The target is a nucleotidyltransferase family protein from Hyphomicrobiales.

Target sequence: MRRDEVIARLKQAEPALRARGIRRAAVFGSVARGDNRPDSDIDILVEFEPGSEGSIYDYIRLKEYVASLFEGPVDVIDRDALKPHLRAPAARDTVYAF

Starting antibody Fv, numbered sequentially along each chain (H: marks heavy, L: light, and target residues have no prefix): VH: QVQLQESGPGLVAPSQSLSITCTVSGFSLTRYNVNWVRQPPGKGLEWLGMIKYDGSTVYNSALKSRLSISKDNSKSQVFLKMNSLHTDDTARYYCARRANQGLAYWGQGTTLTVSS VL: DIVLTQSPASLSASVGETVTITCRASGNLFGFLAWYQQKQGKSPQLLVYSASNLEDGVPSRFSGSGSGTQYSLKINSLQPEDFGSYYCQHSEAFIITFGGGTKLEIK

The predicted pose of the binder on its target:
């Protein structure tokens, strides 16, 4: 998928994602840079509302919901689960949908 | 050039097992999910389940105890197995693939008749 | 699970008429609704995805609309090839649900 298609799909899903405690969603990696191959995985970054902690089950279901918005392999990453030294490099290659 | 084609036994007896094969071309089973849908004569569409690119499965909860979906990525084949057949399982069986948030690609379907 | 209720279950209309088919949901679909056409003896064909986007090759006399729990498919100026069955469909977390269908017959 191209970057614009990924962004459009995240924007369409914004109300549903916010209802599930996601305040921001973005694409990153090769799709965000525009240098992806047709078989590249789609990398999605999510940020949760403060205080929207849930069980591990709730977190797994949320990642699965986000993955279900796309065709094929999708990697869904919680920004707050990134180690601090990885957050700035990830931000440089990130295009936010909302 | 995306194509899906179903093949199956046509006629089976009640209480037996069904096995239907979906052969795909124009895309890789390691990158796309495949869905199974059935339609009883004169009735609507019923989703049965899917197999994801990674081999994991999701089933219609009403049929889960009788269904098994598997695949062979190297042969480009997806398999639907259903046990303990009833006459109510008589239907046309389709495999389908998503694009753009809808099932854009369908096989022509194969008819299963469950008759004593 | 989301339940989709289509209305009417069947509809008779003449060539040149405009018809509207509705799909009501038991919960918010957030615009993730598709419409399919199925002609007698054929596989379903995707007409509309994401509530209002026409699939490539679908005539512009078809249009989808709606939000929340209420969605519609409108067919302007019916043609002979438009008669058949129509289904709405939603997916959420890989679970797929179809509406019960609407049969559109020639009057």
């Amino acid at each position: 998928m191209r970057r614009d298609e990924v962004i459009a799909r995240l924007k369409q899903a914004e109300p549903a994602l916010r209802a599930r405690g996601i305040r921001r969603a973005a694409v990153f990696g090769s799709v965000a840079r525009g240098d992806n191959r047709p078989d590249s995985d789609i990398d999605i970054l999510v940020e949760f509302e403060p205080g929207s902690e849930g069980s591990i089950y709730d977190y797994i279901r949320l990642k699965e919901y986000v993955a279900s918005l796309f065709e094929g392999p999708v990697d869904v990453i919680d920004r707050d689960a990134l180690k601090p030294h990885l957050r700035a490099p990830a931000a440089r290659d990130t295009v936010y949908a909302f | 050039q995306v194509q899906l084609q179903e093949s199956g036994p046509g006629l089976v007896a009640p209480s037996q097992s069904l096995s239907i094969t979906c052969t795909v071309s124009g895309f890789s089973l390691t990158r796309y999910n495949v869905n199974w849908v059935r339609q009883p004569p004169g009735k609507g569409l019923e989703w049965l389940g899917m197999i994801k690119y990674d081999g994991s499965t999701v089933y219609n909860s009403a049929l889960k105890s009788r269904l098994s979906i598997s695949k062979d990525n190297s042969k480009s084949q997806v398999f639907l197995k259903m046990n303990s057949l009833h006459t109510d399982d008589t239907a046309r069986y389709y495999c389908a693939r998503r694009a753009n948030q809808g099932l854009a690609y369908w096989g022509q379907g194969t008819t299963l008749t469950v008759s004593s | 699970d989301i339940v989709l209720t289509q209305s009417p279950a069947s509809l008779s209309a003449s060539v040149g008429e405009t018809v509207t088919i509705t799909c009501r949901a038991s919960g918010n679909l957030f615009g993730f609704l598709a419409w399919y056409q199925q002609k007698q003896g054929k596989s379903p064909q995707l007409l509309v995805y994401s509530a209002s986007n026409l699939e490539d090759g679908v005539p512009s006399r078809f249009s989808g609309s709606g939000s929340g729990t209420q969605y519609s498919l409108k067919i302007n100026s019916l043609q002979p090839e438009d008669f058949g069955s129509y289904y709405c469909q939603h997916s959420e977390a890989f679970i797929i649900t179809f509406g019960g269908g609407t049969k559109l017959e020639i009057k």

All structures and binding effects described here are computed, not measured.

## Variant 1: L:F30Y/L:S50P

L:F30 in CDR-L1 rests against P15 and A16, and L:S50 in CDR-L2 hydrogen-bonds to Q12. The variant ranks far worse than the starting design and yields no reliable model of the complex. Proline cannot make serine's hydrogen bond, and tyrosine brings a hydroxyl to a nonpolar patch, so either could be responsible.

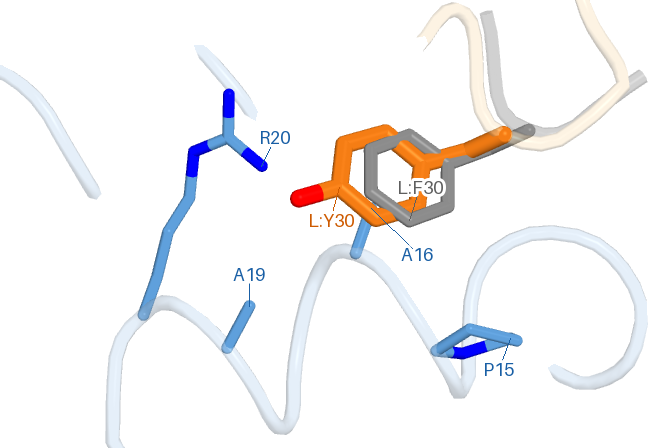
L:F30Y near P15, A16, A19 and R20, with the old side chain gray, the new one orange and target residues blue. Dashes in these pictures mark polar contacts in a single prediction; the text goes by what most predictions agree on, which may be fewer bonds.

## Variant 2: H:N33H/H:K52R

H:N33 in CDR-H1 has no stable target contact, while H:K52 in CDR-H2 forms a salt bridge with E64. Predicted binding is improved, and this becomes the current lead. Arginine keeps the bridge, and histidine grazes F70 and G72. A broader charged group and a little extra contact may both help.

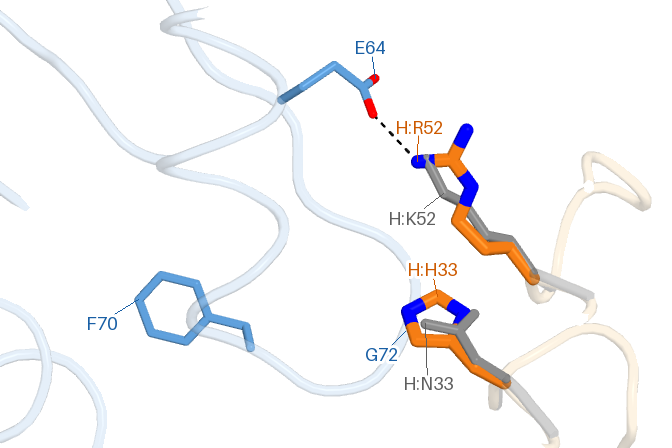
H:N33H/H:K52R with E64, F70 and G72.

## Variant 3: H:Y32R/L:F30M

H:Y32 in CDR-H1 lies against E71, and L:F30 covers P15 and A16. Computed binding goes up, so both substitutions join the current lead.

H:R32 stays against E71, where positive charge may be favorable even without a salt bridge. L:M30 keeps the nonpolar contacts and adds a hydrogen bond from its backbone to Q12. Nearby, L:E92 trades a salt bridge with R20 for a hydrogen bond to Y65, while H:R31 gives up some contact with D39 and S40. The gain cannot be assigned to either substitution alone.

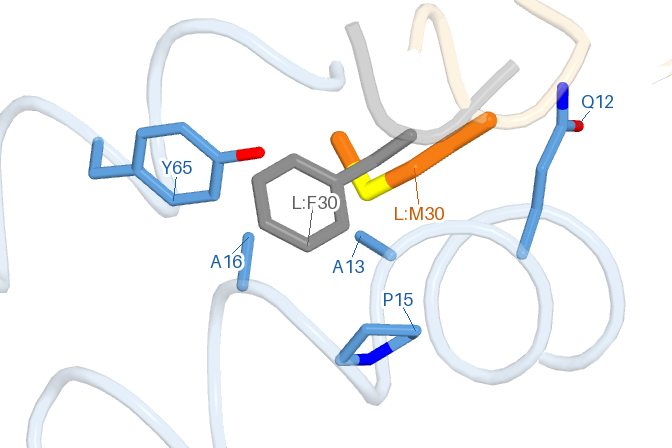
L:F30M with Q12, A13, P15, A16 and Y65.

## Variant 4: H:Y53L/L:F32W

H:Y53 in CDR-H2 sits over G72 and P73, and L:F32 in CDR-L1 contacts Q12, A13 and L69. Predicted binding is essentially unchanged, and the current lead stays. Leucine covers the same loop, while tryptophan adds a hydrogen bond to Q12 and reaches Y65. L:A93 also meets Y65, but H:H33 loses contact with E71 and L:M30 with P15, so gains and losses may cancel.

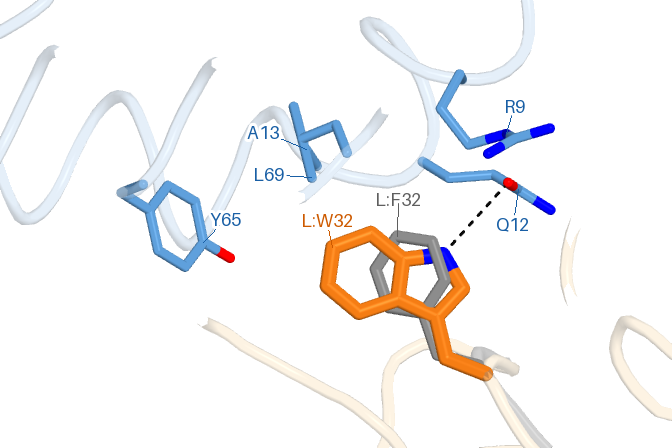
L:F32W with R9, Q12, A13, Y65 and L69.

## Variant 5: H:A99L/L:F94Q

H:A99 in CDR-H3 only brushes E71, whereas L:F94 in CDR-L3 lies against A67 and S68. This pair scores far below the current lead, with no dependable binding pose. Leucine might crowd the heavy-chain loop, or polar glutamine might be a poor replacement for a ring lying on a helix.

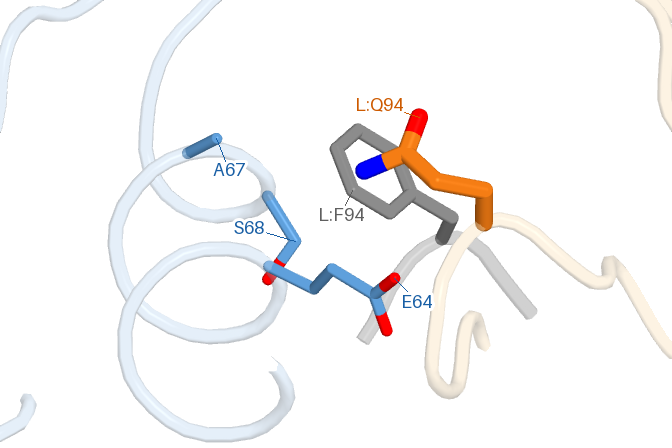
L:F94Q with E64, A67 and S68.

## Variant 6: H:R52K/L:F94G

H:R52 bridges to E64, close to where L:F94 covers A67 and S68. Computed binding drops sharply, and the antibody's placement becomes uncertain. Lysine made the E64 bridge in the starting design, so loss of the phenylalanine side chain is the likelier cause.

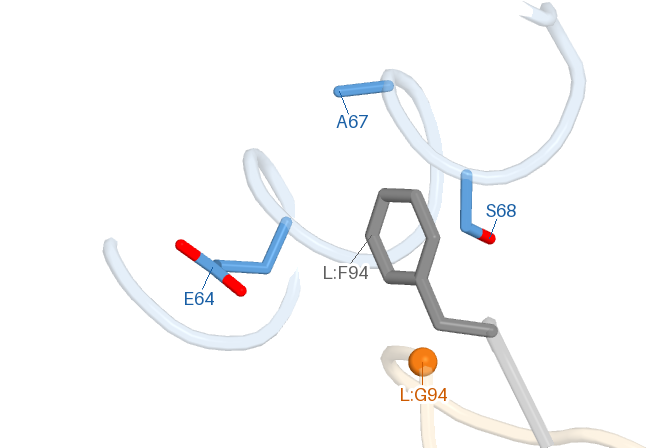
L:F94G with E64, A67 and S68.

## Variant 7: H:R31Q/L:S50N

H:R31 in CDR-H1 forms a salt bridge with D41, hydrogen-bonds to the D39 backbone and touches P73. L:S50 hydrogen-bonds to Q12. The variant ranks worse. Glutamine merely leans on D39 and asparagine hardly reaches Q12, so both sites lose polar interactions. The acidic loop probably prefers a positive partner.

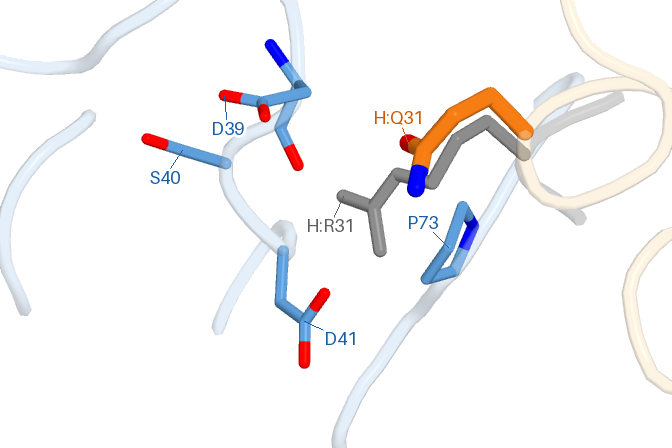
H:R31Q with D39, S40, D41 and P73.

## Variant 8: H:Y53I/H:R98N

H:Y53 covers G72 and P73, and H:R98 in CDR-H3 forms a salt bridge with E71. The variant scores about level with the current lead, which is retained. Isoleucine keeps the loop contacts, as leucine did, suggesting that a ring is unnecessary there. Asparagine touches E71 without the bridge, and H:H33 loses its E71 contact. New contacts of L:F32 with R9 and L:A93 with Y65 may compensate.

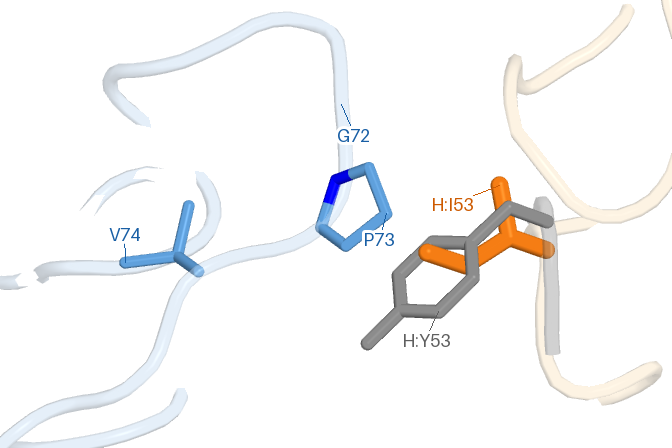
H:Y53I with G72, P73 and V74.

## Variant 9: H:T30I/L:F32Y

H:T30 in CDR-H1 makes glancing contact with P73, while L:F32 sits among Q12, A13 and L69. Predicted binding is reduced. Isoleucine remains peripheral, and tyrosine keeps only the Q12 contact. H:R31 regains a hydrogen bond to the S40 backbone, but L:E92 loses its bond to Y65. Since the larger tryptophan fitted at L:32, tyrosine's hydroxyl is a more plausible problem than its size.

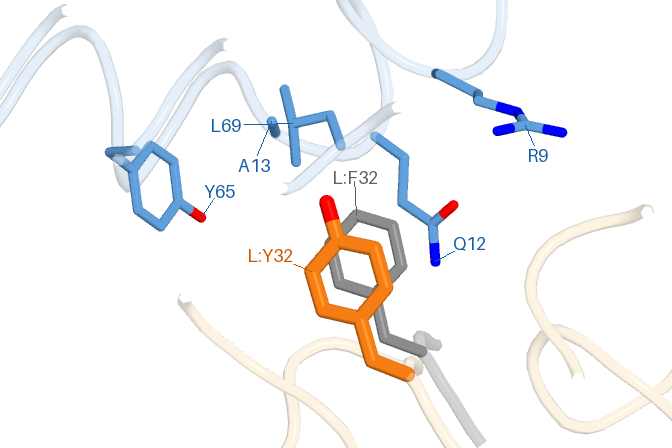
L:F32Y with R9, Q12, A13, Y65 and L69.

## Variant 10: H:R98Y/L:G31D

H:R98 pairs with E71, and the backbone of L:G31 in CDR-L1 hydrogen-bonds to Q12. Computed binding goes down. Tyrosine contacts E71 without a salt bridge, and aspartate loses the Q12 bond, although L:M30 now reaches A13 and L:F32 reaches R9. Losing the bridge was tolerated in variant 8, which points tentatively to the glycine substitution.

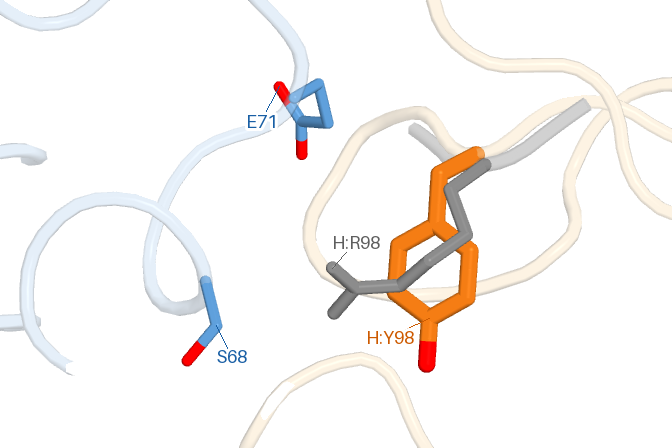
H:R98Y with S68 and E71.

## Variant 11: H:Y53L/L:F94S

H:Y53 lies on the G72–P73 loop and L:F94 on the helix at A67 and S68. The result ranks far worse, and no trustworthy complex emerges. H:Y53L was accommodated in variant 4, so the small, polar serine at L:94 is the main suspect.

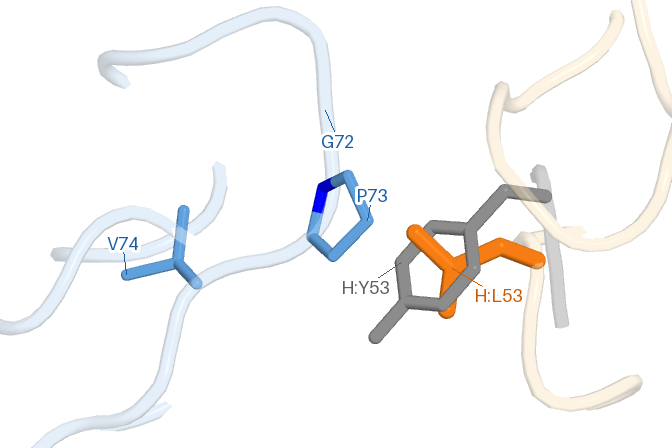
H:Y53L with G72, P73 and V74.

## Variant 12: L:A93S/L:F94T

In CDR-L3, the L:A93 backbone hydrogen-bonds to S68, next to the L:F94 contact with A67 and S68. Predicted binding is greatly reduced, with the pose left unresolved. Serine could in principle keep a backbone bond, but threonine is unlikely to replace the ring's broad surface.

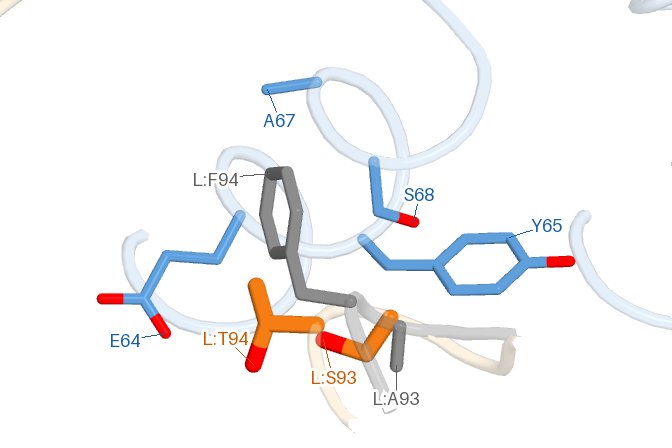
L:A93S/L:F94T with E64, Y65, A67 and S68.

## Variant 13: H:R98K/L:F94Q

H:R98 supplies the salt bridge to E71, and L:F94 the contact with A67 and S68. The variant falls far below the current lead and has no credible docked arrangement. Lysine preserves the charge, so the likelier cause is L:F94Q, shared with variant 5.

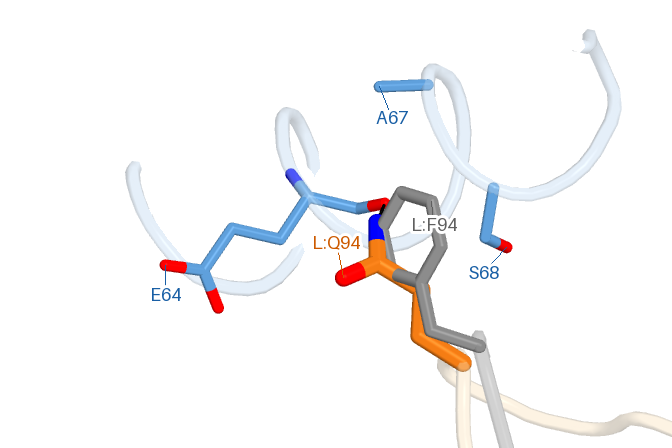
L:F94Q with E64, A67 and S68.

## Variant 14: H:Q101D/L:M30Q

H:Q101 in CDR-H3 rests against R9. L:M30 contacts P15 and A16 and bonds to Q12 through its backbone. This combination ranks worse. Aspartate gains a salt bridge with R9, but L:Q30 loses A16 and L:E92 disengages from Y65. The new charge pair may not repay the lost contacts or the cost of stripping water from aspartate.

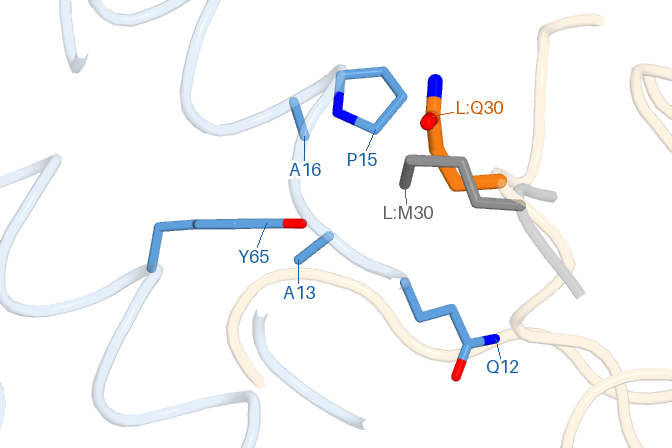
L:M30Q with Q12, A13, P15, A16 and Y65.

## Variant 15: H:R52Y/L:F94A

H:R52 pairs with E64, and L:F94 lies over A67 and S68. Computed binding falls steeply, leaving no reliable pose. The variant removes a positive charge and an aromatic ring from the same stretch of helix, and either loss could matter.

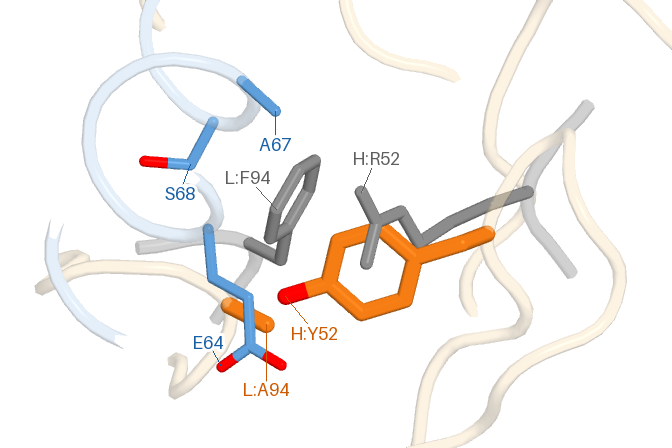
H:R52Y/L:F94A with E64, A67 and S68.

## Variant 16: L:G31Y/L:E92Y

L:G31 makes a backbone hydrogen bond to Q12, while L:E92 in CDR-L3 both leans on and hydrogen-bonds to Y65. The pair scores far below the current lead, and the complex cannot be modelled with confidence. Two bulky rings may crowd the interface. Together with variant 10, this hints that L:31 needs glycine's small size or backbone freedom.

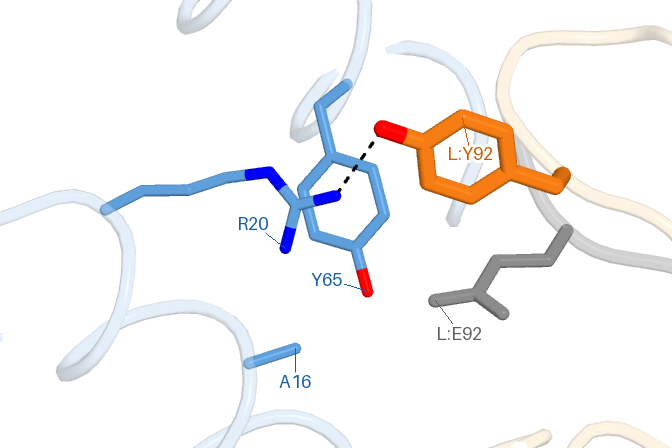
L:E92Y with A16, R20 and Y65.

## Variant 17: H:R98Y/L:F94M

H:R98 bridges to E71, and L:F94 contacts A67 and S68. Predicted binding is much reduced, with no well-defined pose. Variant 10 still docked with H:R98Y, which implicates methionine. Hydrophobicity alone seems insufficient at L:94, where a flat, rigid ring may be what counts.

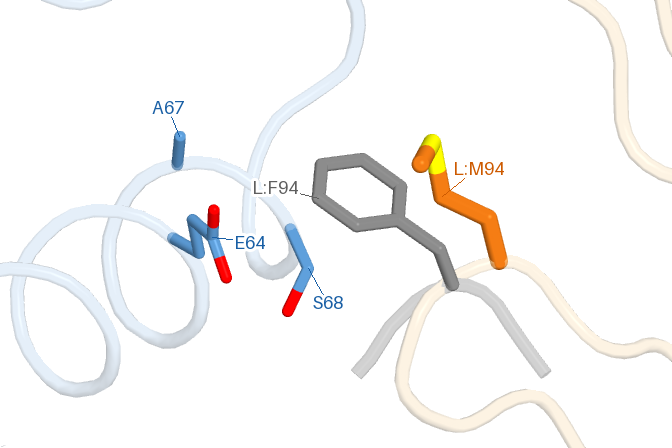
L:F94M with E64, A67 and S68.

## Variant 18: H:S56K/H:Q101L

H:S56 in CDR-H2 makes no persistent target contact, and H:Q101 rests against R9. The variant ranks far better and becomes the current lead.

H:K56 joins H:R52 in forming a salt bridge with E64. H:L101 contacts both R9 and L69, and its backbone hydrogen-bonds to E71. Neighboring H:N100 gains a hydrogen bond to R9 and another from its backbone to E71, while L:M30 reaches A13. Leucine plausibly seats CDR-H3 more closely as lysine adds electrostatic attraction, but their contributions are not separated.

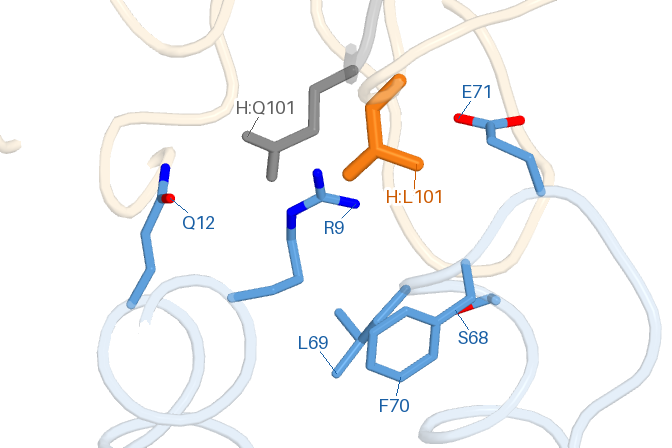
H:Q101L with R9, Q12, S68, L69, F70 and E71.

## What the target wants

Variant 18 is the best design overall, ranking far above the start with a confidently predicted interface. It carries H:Y32R/H:N33H/H:K52R/H:S56K/H:Q101L/L:F30M.

Final sequence: VH: QVQLQESGPGLVAPSQSLSITCTVSGFSLTRRHVNWVRQPPGKGLEWLGMIRYDGKTVYNSALKSRLSISKDNSKSQVFLKMNSLHTDDTARYYCARRANLGLAYWGQGTTLTVSS VL: DIVLTQSPASLSASVGETVTITCRASGNLMGFLAWYQQKQGKSPQLLVYSASNLEDGVPSRFSGSGSGTQYSLKINSLQPEDFGSYYCQHSEAFIITFGGGTKLEIK

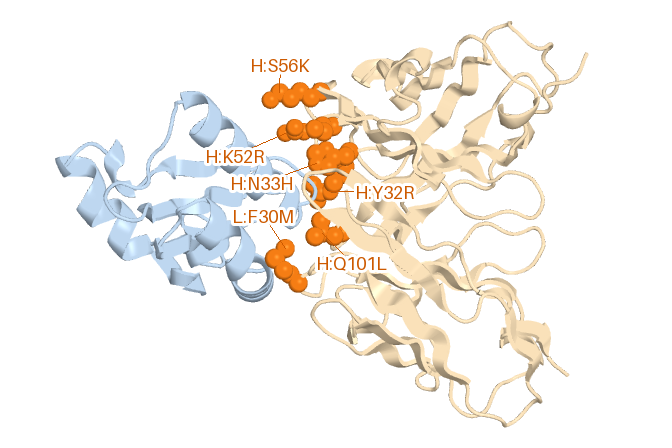
The whole final complex, with the target pale blue, the binder pale orange and side chains that differ from the start as orange spheres.

The predictions favor positive heavy-chain residues facing the target's acidic groups: H:R31 at D39 and D41, H:R52 and H:K56 at E64, and H:R32 and H:R98 at E71, though the H:R98 bridge appears dispensable. They also favor nonpolar side chains on the helices: H:L101 against R9 and L69, L:M30 over A13, P15 and A16, and phenylalanine or tryptophan at L:32. At H:53, tyrosine, leucine and isoleucine all cover G72 and P73.

The most consistent preference is for L:F94 against A67 and S68. Every variant replacing it loses a reliable pose, although each also carries a second substitution. The predictions likewise favor keeping L:G31 and L:S50 for their hydrogen bonds to Q12, and L:E92 against Y65. They argue against smaller or nonaromatic residues at L:94, side chains at L:31, added polarity at L:30, tyrosine at L:32, and giving up nonpolar contact for a single new salt bridge.